The target is the excreted virulence factor EspC (Type VII ESX diderm) from Actinoplanes.

Target sequence: MDDMTSIDALEVRAMGQAVDGVGERLVAVAGEIRTWEYEGRGAVEGAVMCDVMLAVTARAWEVTVDGLGQLVREFGHDLRTAAGDFVAVDQDIAERVRGVGKPWE

Starting minibinder sequence: MSLIEKILEGADDSPDFREKAARILLIEDEYDEVMEQIEGFKEGIRNGNGSPDLLEDVEEAEREIKKEYQEFIDILKRRKKKLEEAA

In silico complex, binder last:
């Protein structure tokens, strides 16, 4: 009886979904950083160098956080894929142990 | 020496199985890469390149990722034990 195998696969899939959600939140944080530049632009009349420094700082953090978020999303995706692979590997081993061939076709 | 490699040790040598096993093994490498990038990010903030609020967001993400990865490892350990019992 492999009820544990089905439950384990569902748990691994849920873990991948949770990690994907973390990645989505990090991407959203990057979007918030992007608004620093947009909302701060021209806030001080004639302060062009302040605007430039704000844009450079925000852009660097935006790129870094977005990249991390994308990496985390890839990790979550591969974790979900592993859940299916894990089940397939376990089923193949079980079939060999029981000596049951597919009676088919 | 990887824990995941030990769990998959002695498995079927078919091309399809090897492909599936390889994808599972990538999970450990990807986790290490994620953790490495998180550490680099925190170091950048420590050097005065970011805000404390951003650090807190990343640290929360780090904690959640570590939690999920540990649960994944715990599941692999349970499966190894069950496979050893079935053998």
């Amino acid at each position: 009886m492999d009820d544990m195998t089905s439950i384990d696969a569902l748990e691994v899939r849920a873990m991948g979904q949770a990690v994907d959600g973390v990645g989505e939140r990090l991407v959203a944080v990057a979007g918030e950083i992007r608004t620093w530049e947009y909302e701060g632009r021209g806030a001080v009349e004639g302060a062009v160098m302040c605007d430039v420094m704000l844009a450079v700082t925000a852009r660097a953090w935006e790129v870094t956080v977005d990249g991390l978020g994308q990496l985390v999303r890839e990790f979550g995706h591969d974790l979900r894929t592993a859940a299916g692979d894990f089940v397939a590997v376990d089923q193949d081993i079980a079939e060999r142990v029981r000596g049951v061939g597919k009676p088919w076709e | 020496m990887s824990l995941i490699e030990k769990i998959l040790e002695g498995a079927d040598d078919s091309p399809d199985f090897r492909e599936k096993a390889a994808r599972i093994l990538l999970i450990e490498d990807e986790y290490d890469e994620v953790m490495e990038q998180i550490e680099g990010f925190k170091e950048g903030i420590r050097n005065g390149n970011g805000s404390p609020d951003l650090l807190e967001d990343v640290e929360e993400a780090e904690r959640e990722i570590k939690k999920e990865y540990q649960e994944f490892i715990d599941i692999l350990k349970r499966r190894k034990k069950k496979l050893e019992e079935a053998a």

All structures and binding outcomes here are computer predictions, not measurements.

## Round 1

Q: What does E68->L, in the binder's helix 3, do?

A: The ranking stays about level. Leucine touches target M15, A18 and V19 just as glutamate does, suggesting this nonpolar patch does not need the charge. The starting design stays.

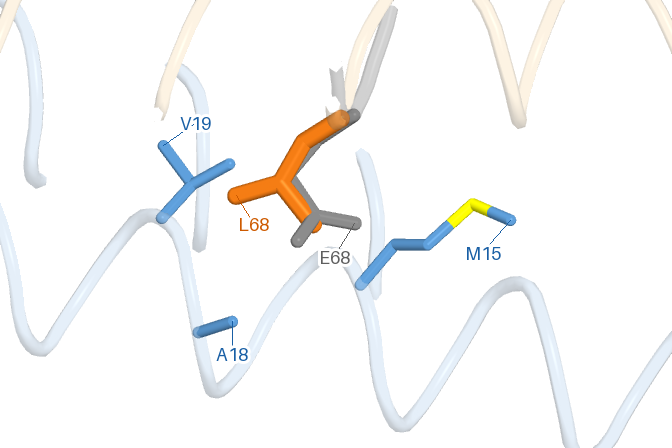
E68->L beside target M15, A18 and V19, with the old side chain gray, the new one orange and target residues blue. In every panel, a dashed line is a polar contact in that particular model; the description keeps to bonds found in a majority of the models.

## Round 2

Q: How do I38->M in helix 2 and E71->T in helix 3 fare?

A: They rank about the same as the start and are dropped. Methionine keeps isoleucine's hydrophobic contact with target L68, and threonine takes glutamate's place against target M15.

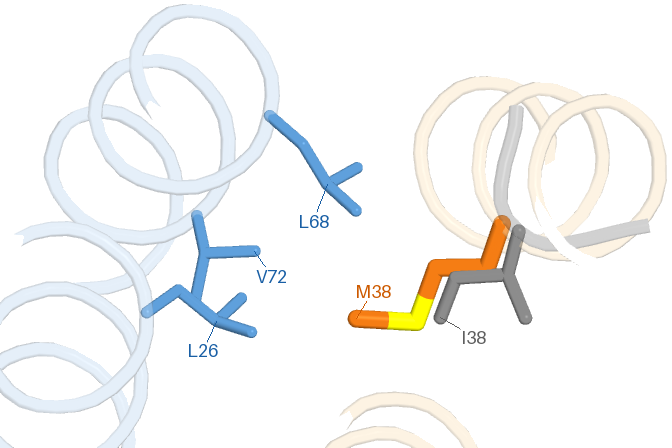
I38->M with target L26, L68 and V72.

## Round 3

Q: What follows from E68->D and L83->F, both in helix 3?

A: The design ranks lower and is discarded. Binder E68 lies against target M15, A18 and V19, and binder L83 against target I93. The variant cannot be placed reliably, so contacts cannot show whether the shorter acid or the bulkier ring is responsible.

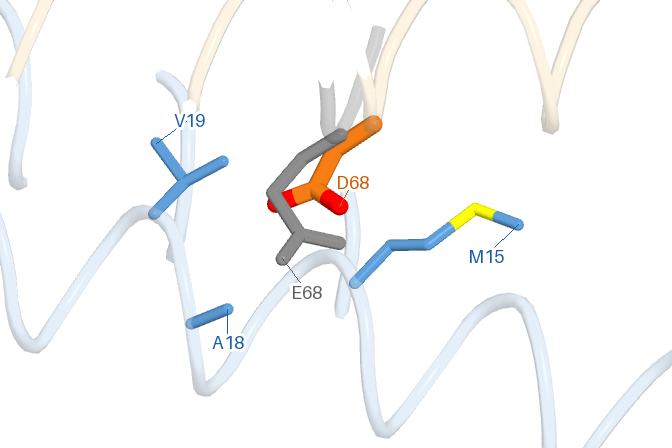
E68->D with target M15, A18 and V19.

## Round 4

Q: What about the loop mutation N49->E with E68->Q in helix 3?

A: The rank hardly moves, and neither is kept. Binder residue 49 retains its backbone hydrogen bond to target W61 but stops nestling against it. Glutamine, similar in size to glutamate, preserves the contacts with target M15, A18 and V19.

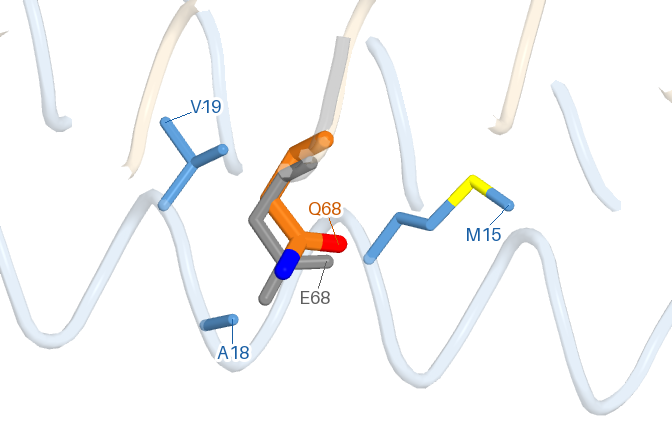
E68->Q with target M15, A18 and V19.

## Round 5

Q: What happens when E30->R reverses a charge in helix 2?

A: It ranks higher, becoming the best design so far. The glutamate sits against target F75 and close to the like charge of target D78. Arginine keeps the F75 contact and forms salt bridges with target E74 and D78, probably turning repulsion into attraction.

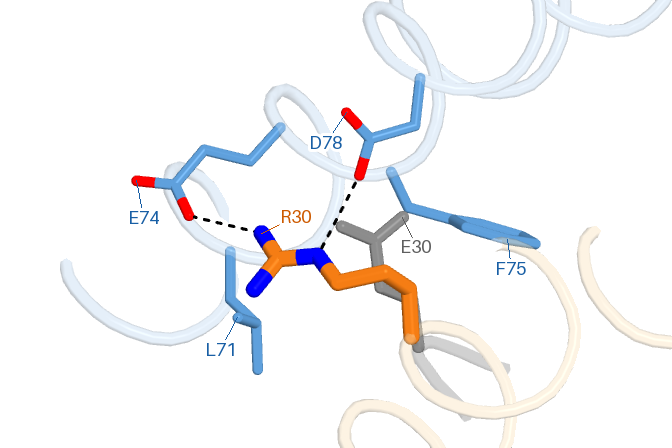
E30->R with target L71, E74, F75 and D78.

## Round 6

Q: How does I65->W in helix 3 compare with the best design so far?

A: It ranks far lower, so isoleucine stays. Binder I65 fits among the hydrophobic target residues V22, V72 and F75. Tryptophan may be too large for that space, though there is no dependable structure to confirm it.

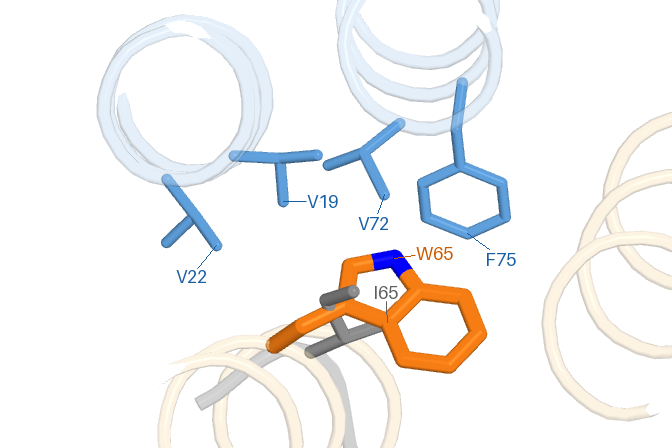
I65->W with target V19, V22, V72 and F75.

## Round 7

Q: What do R30->L in helix 2 and R78->S in helix 3 do together?

A: The pair ranks far lower and is dropped. Binder R30 bridges to target E74 and D78, and binder R78 to target D8 and E11. Neither replacement can form salt bridges, a plausible cause, but the variant's placement is uncertain and the two effects cannot be separated.

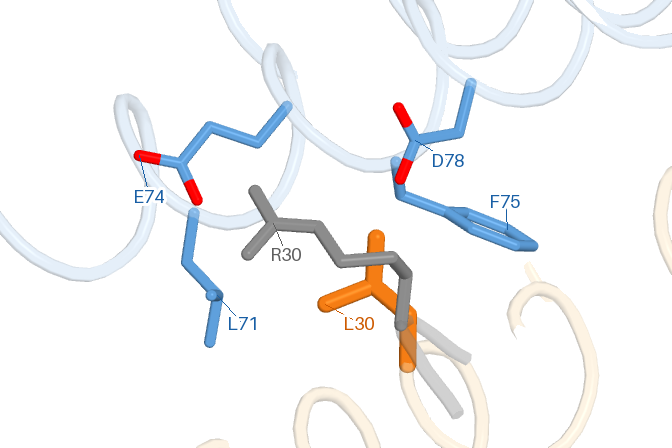
R30->L with target L71, E74, F75 and D78.

## Round 8

Q: Where do F17->L in helix 2 and E71->F in helix 3 leave the design?

A: At about the same rank, so neither is adopted. Binder residue 17 keeps target V89 and trades target I93 for D92. Phenylalanine at 71 meets only target M15, as glutamate does, so its ring finds no new partner.

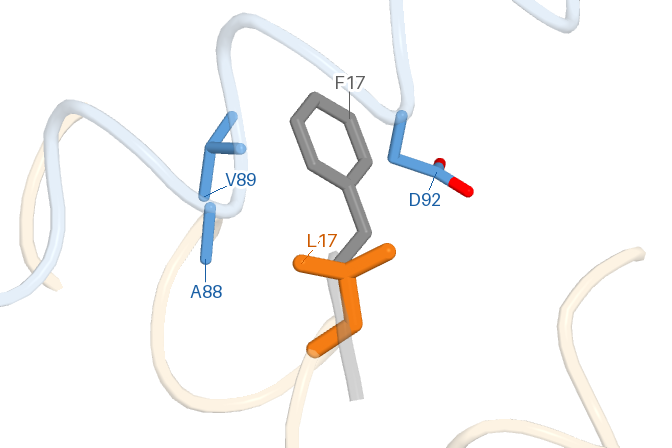
F17->L with target A88, V89 and D92, the old binder overlaid on the new pose.

## Round 9

Q: And F17->Y in helix 2 with D57->P in helix 3?

A: The ranking is essentially unchanged, and both are left behind. Tyrosine keeps the aromatic contact with target V89 and I93. Binder D57 only grazes target V29, and proline only brushes target L26 and V29, which may explain the tolerance.

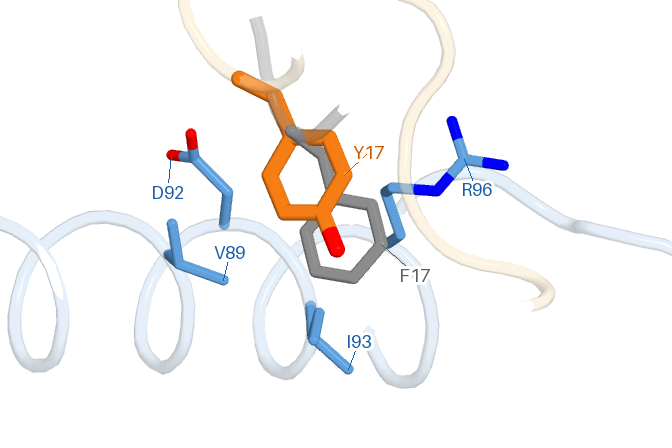
F17->Y with target V89, D92, I93 and R96.

## Round 10

Q: What comes of R78->N and R79->K, neighbours in helix 3?

A: They rank roughly level with the best design so far, which stands. Asparagine gives up the salt bridges to target D8 and E11. Lysine keeps the bridge to target D90, adds one to D8 and touches F86, perhaps making up the loss.

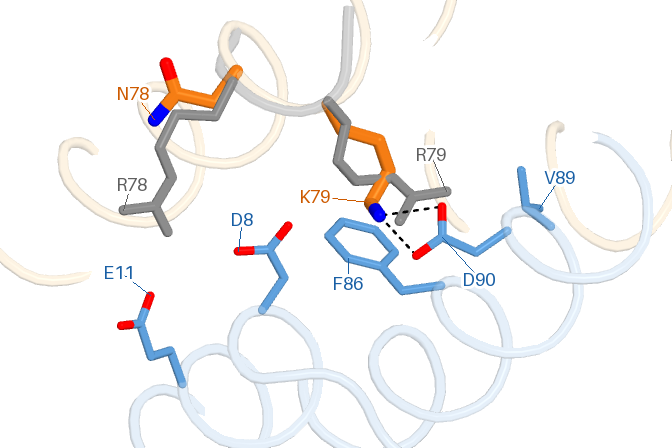
R78->N and R79->K with target D8, E11, F86 and D90.

## Round 11

Q: How do K20->S in helix 2 and the loop mutation G50->F fare?

A: The design ranks higher, and both are carried forward. Lysine touches target D85, A88 and V89, while serine reaches only D85. Phenylalanine rests against target W61, which glycine scarcely reaches, and binder D12 gains a salt bridge to target R96. Aromatic packing or reduced bulk could help, but neither is tested alone.

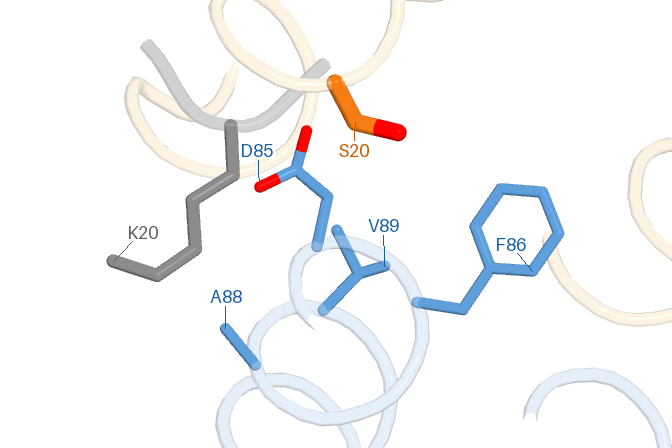
K20->S with target D85, F86, A88 and V89.

## Round 12

Q: What does S20->R do at that same helix 2 position?

A: It ranks far lower, and serine stays. Arginine extends beyond target D85 to A88 and V89, much like the original lysine. The added contacts do not explain the drop, though a small residue may let the helix settle more favorably.

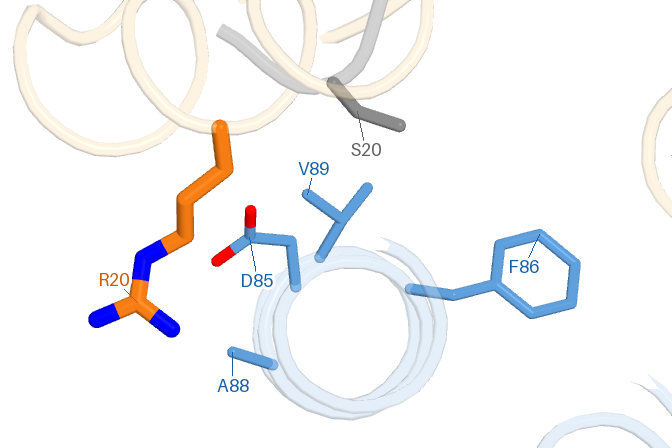
S20->R with target D85, F86, A88 and V89.

## Round 13

Q: What results from E68->Q and I75->V in helix 3?

A: This pair ranks higher and joins the best design so far. Glutamine keeps target M15, A18 and V19, while the smaller valine keeps target D8, E11 and V12 but loses M15. The contacts offer no clear reason for the gain. E68->Q also appears in the neutral round 4, but in a different background, so neither mutation earns sole credit.

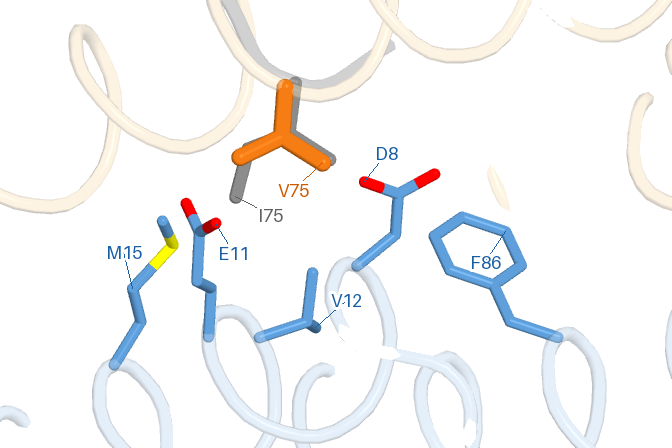
I75->V with target D8, E11, V12 and M15.

## Round 14

Q: What is the effect of V34->I in helix 2?

A: The rank holds about steady, and valine remains. Isoleucine adds target F75 to the existing contacts with L71 and V72, so the extra carbon seems to fit without clear benefit.

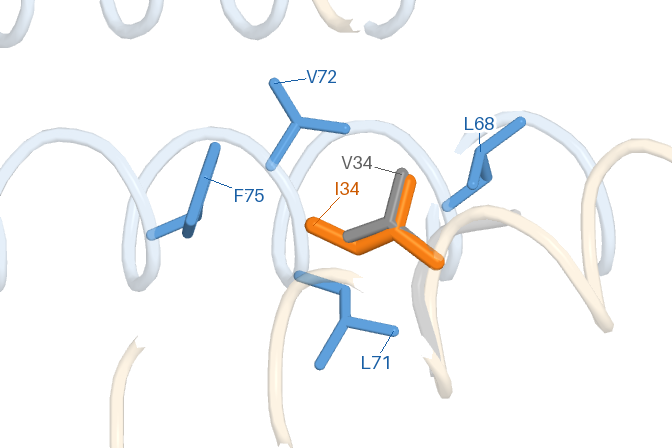
V34->I with target L68, L71, V72 and F75.

## Round 15

Q: How about E71->V and K82->G, both in helix 3?

A: Together they rank far lower and are discarded. Valine still touches target M15, but glycine loses lysine's salt bridge to target D8. That loss may matter, and both new residues also favor helices less than those they replace.

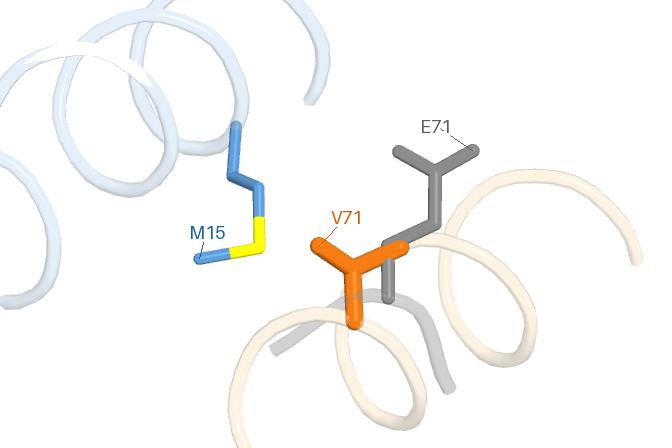
E71->V with target M15.

## Round 16

Q: What happens with I27->K and R30->Y in helix 2?

A: The result ranks far lower, so neither is kept. Isoleucine touches target D78 and L79, but lysine keeps only D78. Tyrosine finds no lasting partner, forfeiting arginine's contact with target F75 and its bridges to E74 and D78. Lost packing and lost charge pairing may both contribute.

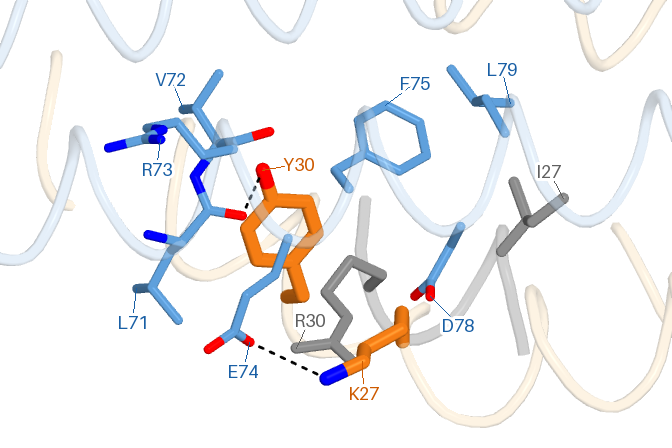
I27->K and R30->Y with target E74, F75, D78 and L79.

## Round 17

Q: Where do R23->K in helix 2 and R79->M in helix 3 rank?

A: Lower than the best design so far, so both arginines stay. Lysine keeps target T81 and the bridge to D85 but loses A82. Methionine touches target D8, F86 and V89, yet lacks arginine's bridges to D8 and D90 and its hydrogen bond to the F86 backbone. Those polar losses are a plausible cause, though the mutations are not separated.

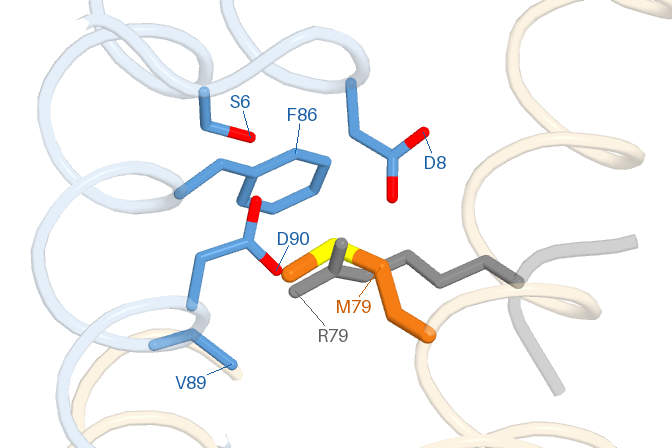
R79->M with target D8, F86, V89 and D90.

## What the predictions favor

The best design overall comes from round 13 and ranks far higher than the start. It carries K20->S, E30->R, G50->F, E68->Q and I75->V, and its interface is predicted with confidence.

Final sequence: MSLIEKILEGADDSPDFRESAARILLIEDRYDEVMEQIEGFKEGIRNGNFSPDLLEDVEEAEREIKKQYQEFIDVLKRRKKKLEEAA

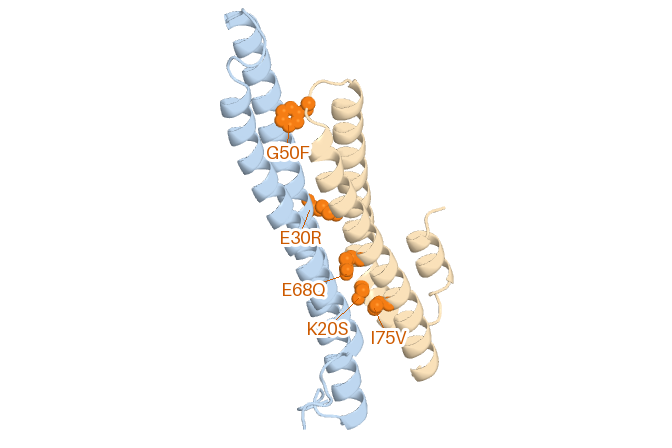
The final complex, with the target pale blue, the binder pale orange and side chains that differ from the start as orange spheres.

The predictions favor two helices with a hydrophobic middle. Binder I27, V34, I38, I65 and F72 cover a target surface that includes V12, V22, L68, L71, V72, F75 and L79. Around it, they favor positive side chains facing the target's acids: binder R30 at E74 and D78, binder R23 at D85, and binder R78, R79 and K82 at the D8, E11 and D90 cluster. Arginine at 30 is the only gain traced to a single mutation.

Small S20 with aromatic F50, and neutral Q68 with compact V75, are favored as pairs on the binder. Its positions 17, 34 and 38 accept other largely hydrophobic residues without gain.

The predictions argue against glutamate at binder position 30, tryptophan at 65 and arginine at 20. Paired mutations that remove the positive charge at 30, 79 or 82 also rank lower, and added contacts alone do not ensure stronger predicted binding.